# Side-chain replacements in an antibody against a RelE/ParE toxin

The target, a bacterial type II toxin-antitoxin system toxin of the RelE/ParE family: MHKYTVRIADSVVKKLSKLPTDVENKIVISIESLIHNPRPHGCKKLKARDGYRVRVGDYRIIYQIIDNILTVLVLDIGHRKDIYQ

The starting antibody Fv: VH: EVQLQQSGAELVKPGASVKLSCTASGFTLDIILIHWVKQRPEQGLEWIGRIQIRIGDTKYDPKFQGKATITADTSSNAAYLQLSSLTSEDTAVYFCARQGSALDYWGQGTLVTVSS VL: DIVLTQSPASLAVSLGQRATISCRASESLESLGITFLHWYQQKPGQPPKLLIYRASNLESGIPTRFSGSGSRTDFTLTINPVEADDVATYYCQQTSSDTNAFGGGTKLEIK

Computed backbone of the complex, before any changes:
């Protein structure tokens, strides 16, 4: 299995820093796992935009995969029940 | 591949300050959480605090508020620990460690000796 | 703040026997389906080395004679059988709260 580089948008880093420590740590664990498997069980291809999502508790991680340069771009995280978005 | 390199040993006088460095390299994730851990001679591990290098977000054990200041330089992937108003109680080895699920990568430690 | 209490403070075990080290937390370390309790080994003059993460997961490269168990507030590191190379101090750590904490350590010796 190829090893991917994971790049994370500034907005995501800022959102993570505002989360409770246990939530932040759980999300970071999930993001780190994308290094070894960018298409884990339970990931879903997005319909309305380019990319994928995975769920981590009550949160979703939105990311893109660029296979030819072995790169994952983490573009957003959000609470899955955030209707205001 | 993955490395945390710490700065060299320090011999300092009481009342002075010291700044220790920890440089991270070889990681494939661009969020790096660096923890600082103190260990006095023949004593256990004491958590000082941690920093998210990219944005400088810090958390401290209240015991080290006012004693320790953790900073970072994103361009060099380095974290720093500054210790102020040094006393003999600050004589210790100071480790940096990276957090994944746990503290899975550790620096070699930096000995700080506070001697009158 | 979460306090971790390790017991015993020191332990002497014959080669080939079982060593059991306890770590108790003042609050549950289970959150969001994850147990935020980890075990480290430290030999003199060396940095700590990760043994077990999230209570029961063996770190790559660590011998299978090390195992971790427990949940919520009560955790155990087991070394079975004890070998001469296991002479070290063992620490638990929690990462569920803003103030991470280490246990006080358990020194293992061969008797």
């Amino acid at each position: 299995m190829h090893k991917y580089t994971v790049r994370i948008a500034d907005s995501v880093v800022k959102k993570l820093s505002k989360l409770p420590t246990d939530v932040e740590n759980k999300i970071v664990i999930s993001i780190e796992s994308l290094i070894h498997n960018p298409r884990p069980h339970g990931c879903k291809k997005l319909k309305a935009r380019d990319g994928y999502r995975v769920r981590v508790g009550d949160y979703r991680i939105i990311y893109q995969i660029i296979d030819n340069i072995l790169t994952v771009l983490v573009l957003d995280i959000g609470h899955r029940k955030d209707i205001y978005q | 591949e993955v490395q945390l390199q710490q700065s060299g040993a320090e011999l300092v006088k009481p009342g002075a300050s010291v700044k220790l460095s920890c440089t991270a390299s070889g990681f494939t994730l661009d969020i790096i959480l660096i923890h600082w851990v103190k260990q006095r001679p023949e004593q256990g591990l004491e958590w000082i605090g941690r920093i998210q290098i990219r944005i400088g977000d810090t958390k401290y054990d209240p015991k080290f508020q006012g004693k320790a200041t953790i900073t970072a330089d994103t361009s060099s992937n380095a974290a720093y620990l500054q210790l102020s108003s040094l006393t003999s109680e600050d004589t210790a080895v100071y480790f940096c460690a990276r957090q994944g699920s746990a503290l899975d990568y550790w620096g070699q430690g930096t000995l700080v000796t506070v001697s009158s | 703040d979460i306090v971790l209490t390790q017991s015993p403070a020191s332990l002497a075990v014959s080669l080939g026997q079982r060593a059991t080290i306890s770590c108790r937390a003042s609050e549950s370390l289970e959150s969001l389906g994850i147990t935020f309790l980890h075990w480290y080994q430290q030999k003199p003059g060396q940095p700590p080395k990760l043994l077990i993460y999230r209570a029961s997961n063996l770190e790559s490269g660590i011998p299978t004679r090390f195992s971790g168990s427990g949940s919520r507030t009560d955790f155990t590191l087991t070394i079975n059988p004890v070998e001469a190379d296991d002479v070290a101090t063992y620490y638990c750590q929690q990462t569920s709260s803003d103030t991470n904490a280490f246990g006080g350590g358990t020194k293992l010796e061969i008797k």

The site spans a target strand around Val6 to Ile8 and the helical stretches from Asp10 to Ile35, mixing hydrophobic and charged side chains. Antibody residues are marked HC or LC, for heavy or light chain, and numbered sequentially along each; unmarked residues are the target's.

Every structure and binding outcome here is computed, not measured. Each mutant is compared with the parent, the best design up to that point.

## 1. What does histidine do in place of HC Gln99?

This CDR-H3 glutamine hydrogen-bonds to Asn25. Predicted affinity decreases with the replacement. Histidine only grazes Asn25, and HC Ser101 loses contact with Ile29. The rigid ring probably cannot place a bonding atom where the flexible amide does.

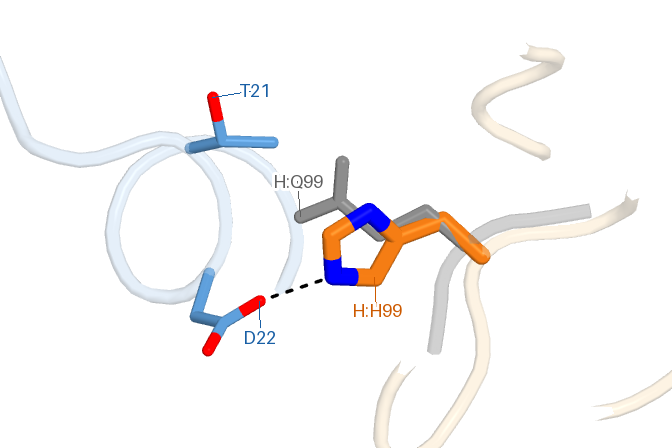
Histidine in place of HC Gln99 near Thr21 and Asp22, with the old binder laid onto the new pose; old side chains are gray, new ones orange and target residues blue. Here and below, any dashes link polar atoms that lie close in one sampled model; some don't hold up in repeat predictions, and the text doesn't count them.

## 2. How does tyrosine fare in place of HC Gln99?

The parent still has glutamine bonded to Asn25. Tyrosine is predicted to be severely damaging. The mutant yields no reliable binding pose, leaving no contacts to read, but both results suggest that this position suits a slender polar side chain better than a ring.

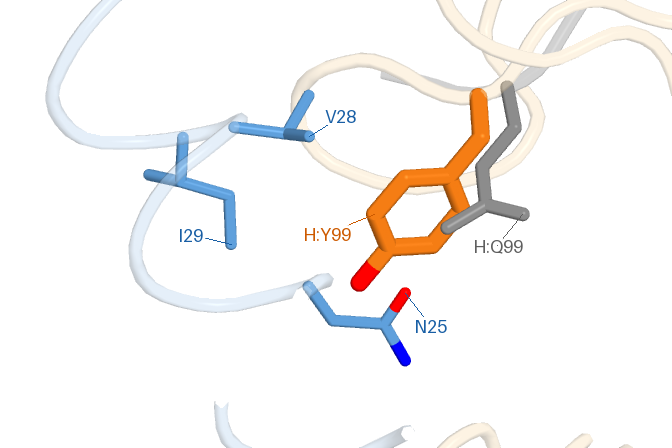
Tyrosine in place of HC Gln99, with Asn25, Val28 and Ile29.

## 3. What comes of arginine in place of LC Ser31?

The CDR-L1 serine lies against Asp22 and hydrogen-bonds to it. Arginine is predicted to be tolerated, without gain, so serine stays. A salt bridge to Asp22 takes over from the hydrogen bond, perhaps earning no more than it costs to desolvate and order a long, charged side chain.

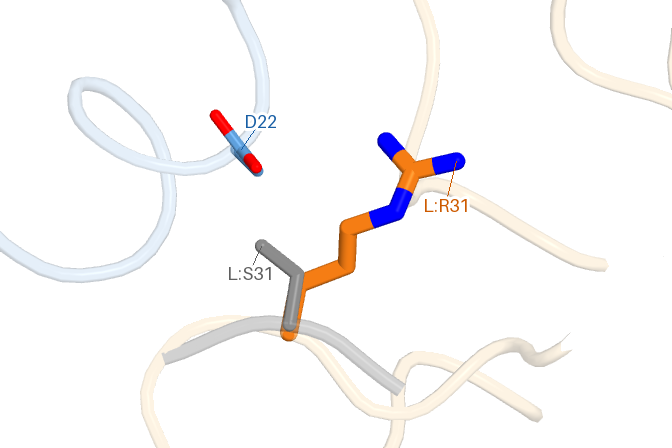
Arginine in place of LC Ser31, with Asp22.

## 4. What happens with glutamine in place of LC Phe36?

This CDR-L1 ring also rests against Asp22. The replacement is computed to be highly unfavorable, and the complex cannot be modelled with confidence. Phenylalanine may provide a broad, firm surface, for the target and the neighboring loops, that a flexible amide cannot.

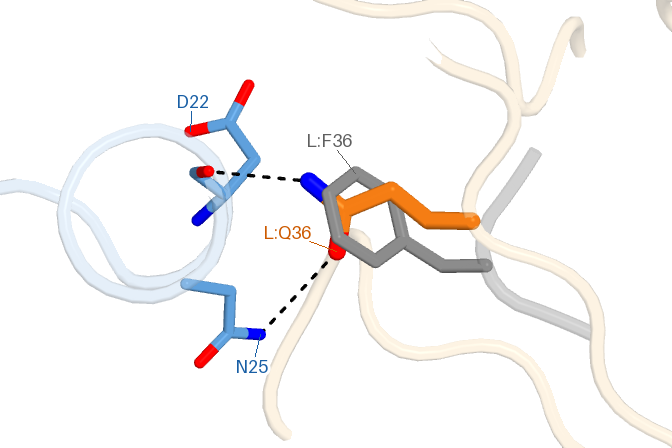
Glutamine in place of LC Phe36, with Asp22 and Asn25.

## 5. What about asparagine in place of HC Arg54 and tyrosine in place of HC Arg98?

HC Arg54, in CDR-H2, forms a salt bridge with Asp10, bonds to the Ile8 backbone and touches Val13. HC Arg98, in CDR-H3, pairs with Glu32. Predicted affinity decreases sharply, and no dependable pose emerges. Removing positive charges that face acidic residues is a plausible cause, though neither replacement can be blamed individually.

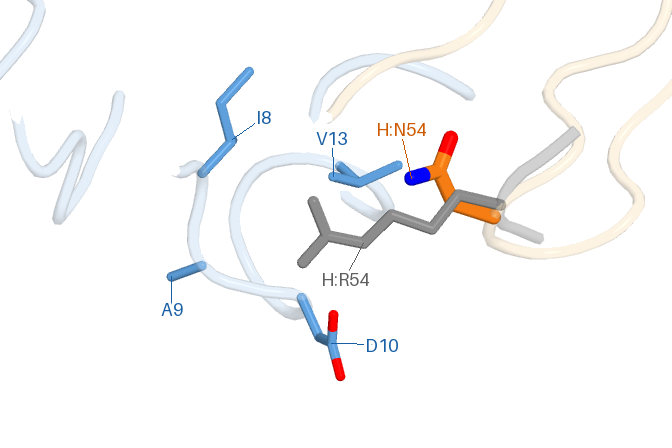
Asparagine in place of HC Arg54, with Ile8, Ala9, Asp10 and Val13.

## 6. How does leucine perform in place of HC Ile31?

The CDR-H1 isoleucine sits against Ile8 and Val13. Leucine is expected to enhance affinity, and this mutant becomes the parent. It keeps those contacts and adds Val28. Branching one carbon farther from the backbone probably lets it reach deeper into this hydrophobic patch.

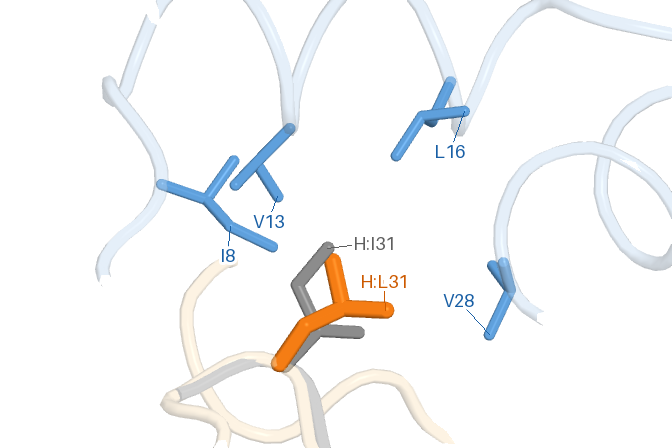
Leucine in place of HC Ile31, with Ile8, Val13, Leu16 and Val28.

## 7. What follows from proline in place of HC Thr28 and serine in place of LC Thr95?

HC Thr28, in CDR-H1, bonds backbone to backbone with Val6, while LC Thr95, in CDR-L3, has a backbone hydrogen bond to Asn25. The pair is predicted to be advantageous, and both are carried forward.

Those bonds persist and proline meets Ile35, although HC Leu29 loses Glu32 and HC Leu31 loses Val28. Proline may steady the loop beside the target strand, but its share cannot be separated from the serine's.

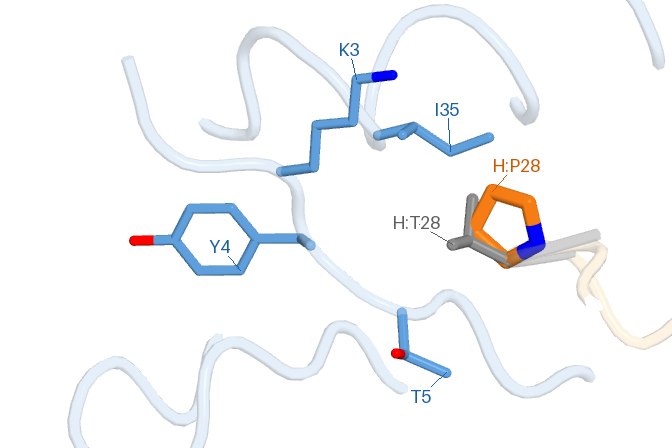
Proline in place of HC Thr28, with Lys3, Tyr4, Thr5 and Ile35.

## 8. What do methionine in place of HC Leu31 and histidine in place of HC Arg54 do?

The leucine touches Ile8 and Val13; the arginine engages Ile8, Asp10 and Val13. Together, the replacements are expected to reduce affinity greatly.

Methionine extends to Leu16 and Val28. Histidine stays against Val13 and hydrogen-bonds to Asp10, but lacks the salt bridge and the Ile8 backbone bond. Either residue could be responsible, and wider hydrophobic contact evidently guarantees nothing.

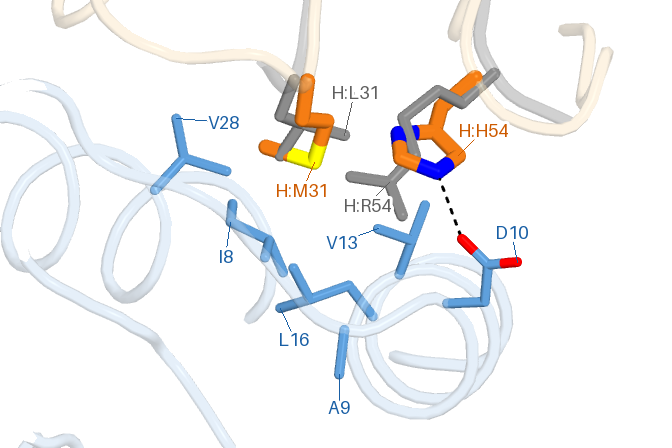
Methionine in place of HC Leu31 and histidine in place of HC Arg54, with Ile8, Ala9, Asp10, Val13, Leu16 and Val28.

## 9. How does threonine fare in place of HC Leu29?

This CDR-H1 leucine leans on Val6 and Ile8. Predicted affinity increases, making this mutant the new parent.

Threonine itself only skims Val6, Ile8 and Glu32. Elsewhere, HC Leu31 reaches Leu16 and HC Lys59 gains a salt bridge with Glu24, while HC Gln52 loses its bond to Glu24 and HC Asp57 comes near that like charge. The smaller residue may let the loops settle better overall.

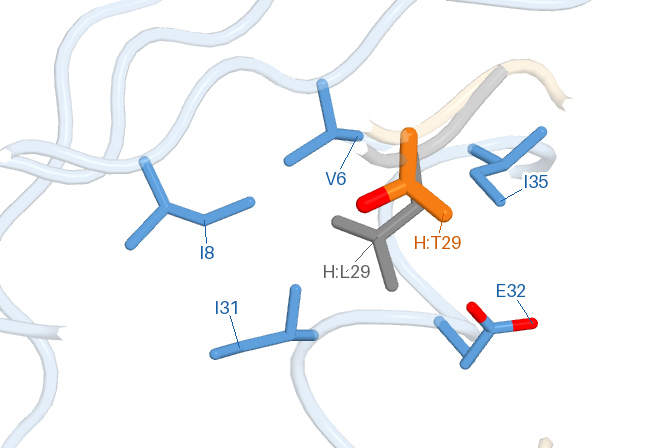
Threonine in place of HC Leu29, with Val6, Ile8, Ile31, Glu32 and Ile35.

## 10. What happens with glutamine in place of HC Arg54?

The arginine still contacts Asp10, Val13 and the Ile8 backbone. Predicted affinity holds about level, and the parent is kept. Glutamine hydrogen-bonds to both Asp10 and the Ile8 backbone, while HC Leu31 picks up Val28 and the target's Ile31. Positive charge therefore seems dispensable here.

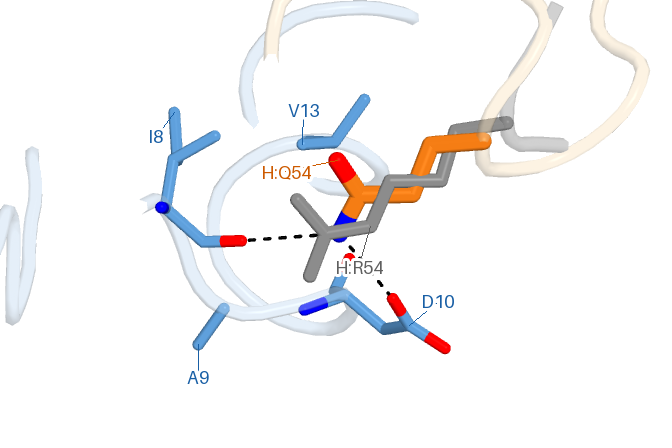
Glutamine in place of HC Arg54, with Ile8, Ala9, Asp10 and Val13.

## 11. What comes of asparagine in place of HC Asp30?

This CDR-H1 aspartate lies against Arg7 and bonds to the backbones of Val6 and Ile8. The replacement is computed to be neutral and is not adopted. Asparagine preserves these contacts and also nestles against Ile8, suggesting that shape and hydrogen bonding matter more than charge.

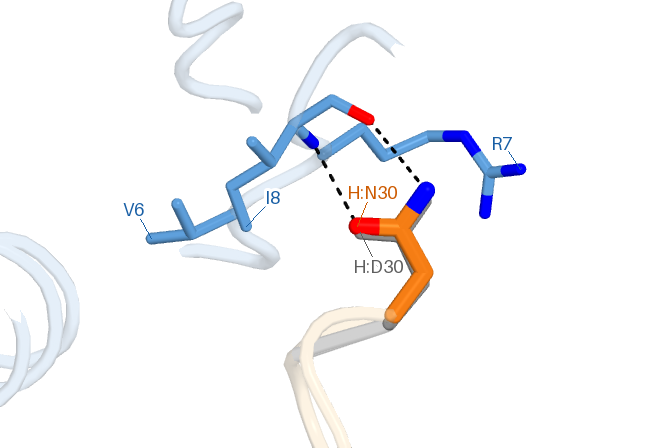
Asparagine in place of HC Asp30, with Val6, Arg7 and Ile8.

## 12. What about methionine in place of HC Arg54 and aspartate in place of LC Ser96?

The arginine contacts Ile8, Asp10 and Val13, whereas the CDR-L3 serine just brushes Thr21 and Asp22. The pair is predicted to be tolerated, and the parent stands.

Methionine lies against Asp10 and Val13 without the arginine's polar bonds, and the new aspartate sits near the like-charged Asp22. HC Leu31 trades Ile8 for the target's Ile31. A salt bridge from HC Asp30 to Arg7 and contact between HC Ile55 and Asp10 may offset the losses.

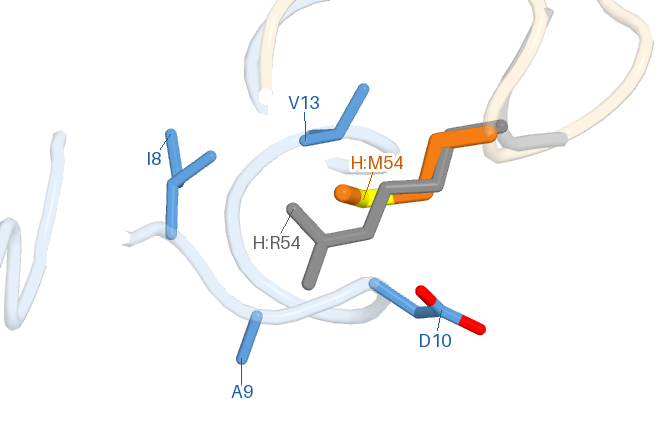
Methionine in place of HC Arg54, with Ile8, Ala9, Asp10 and Val13.

## 13. What follows from isoleucine in place of HC Leu31 and leucine in place of HC Ile55?

HC Leu31 covers Ile8, Val13 and Leu16, and HC Ile55, in CDR-H2, touches Val13. The exchange is computed to be unfavorable.

HC Ile31 retains only Ile8, while HC Leu55 adds Lys14. HC Asp57 leaves Ser17, and HC Lys59 loses its bridge to Glu24. The result fits the earlier preference for leucine at HC position 31, although the other replacement may contribute.

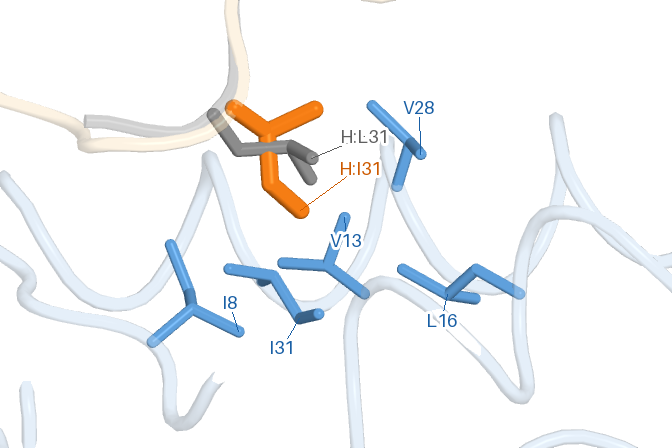
Isoleucine in place of HC Leu31, with the target's Ile8, Val13, Leu16, Val28 and Ile31.

## 14. How do valine in place of HC Ser101 and asparagine in place of LC Asp98 perform?

The CDR-H3 serine hardly reaches Ile29, and the CDR-L3 aspartate hydrogen-bonds to Thr21. Predicted affinity is essentially unchanged, so neither is kept. Valine makes fuller contact with Ile29, with no evident net benefit. Asparagine maintains the Thr21 bond, which apparently needs no charge.

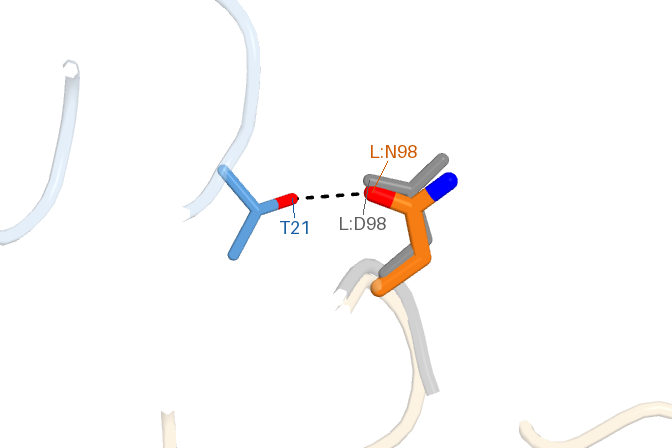
Asparagine in place of LC Asp98, with Thr21.

## 15. What do leucine in place of HC Pro28 and phenylalanine in place of HC Leu33 do?

In this parent, the proline touches Lys3 and Ile35 and bonds to the Val6 backbone. HC Leu33, also in CDR-H1, meets Val28. The pair is expected to leave affinity much the same and is not retained.

HC Leu28 reproduces the proline's contacts, phenylalanine adds Glu24, and HC Ser101 closes in on Ile29. Loss of the bridge between HC Lys59 and Glu24 may cancel those gains.

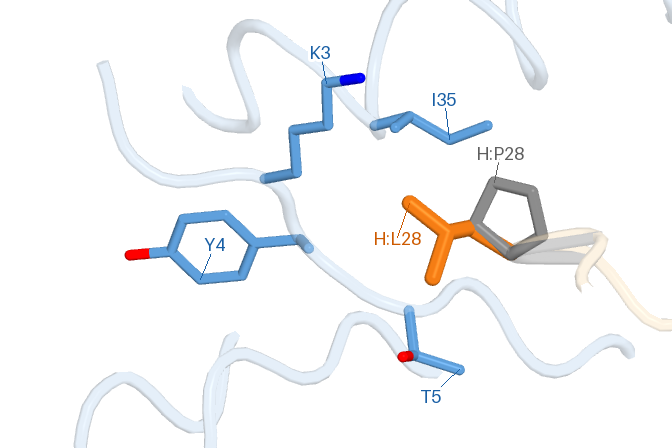
Leucine in place of HC Pro28, with Lys3, Tyr4, Thr5 and Ile35.

## What does this target want from a binder?

The best design overall is mutant 9: VH: EVQLQQSGAELVKPGASVKLSCTASGFPTDLILIHWVKQRPEQGLEWIGRIQIRIGDTKYDPKFQGKATITADTSSNAAYLQLSSLTSEDTAVYFCARQGSALDYWGQGTLVTVSS VL: DIVLTQSPASLAVSLGQRATISCRASESLESLGITFLHWYQQKPGQPPKLLIYRASNLESGIPTRFSGSGSRTDFTLTINPVEADDVATYYCQQSSSDTNAFGGGTKLEIK

It carries HC Pro28, HC Thr29, HC Leu31 and LC Ser95. Its interface is modelled confidently, and it is predicted to be far better than the starting antibody.

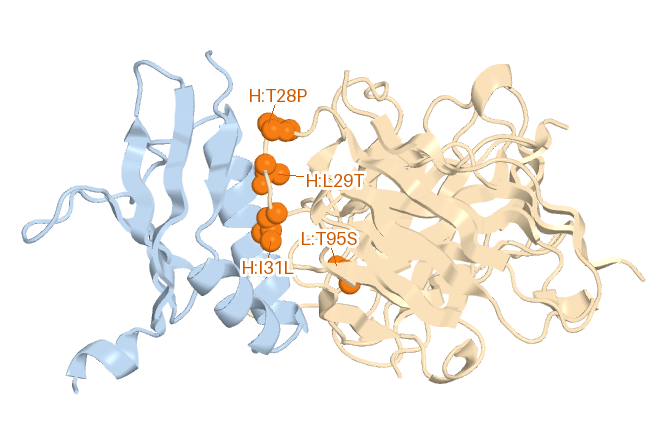
The final complex, with the target pale blue, the antibody pale orange and side chains that differ from the start as orange spheres.

Along the target strand, the predictions favor a CDR-H1 that bonds to the Val6 and Ile8 backbones. They accept proline or leucine at HC position 28 and aspartate or asparagine at 30, and prefer threonine to leucine at 29. Leucine at HC position 31 suits the patch formed by Ile8, Val13 and Leu16, with HC Leu33 and HC Ile55 adding hydrophobic contact nearby.

Along the helices, they favor HC Gln99 bonded to Asn25, LC Phe36 against Asp22 and Asn25, and a hydrogen-bonding partner for Thr21 at LC position 98. HC position 54 accepts long, flexible side chains, charged or not. Salt bridges from HC Arg50 and HC Lys59 to Glu24, and from HC Arg98 to Glu32, also support the modelled interface, as does LC Leu32 against Asp22, Val23 and Lys26, though none is tested alone.

The predictions argue against histidine or tyrosine at HC position 99 and glutamine at LC position 36. They also disfavor the pairings HC Asn54 with HC Tyr98, HC Met31 with HC His54, and HC Ile31 with HC Leu55. An extra contact or salt bridge does not by itself ensure higher predicted affinity.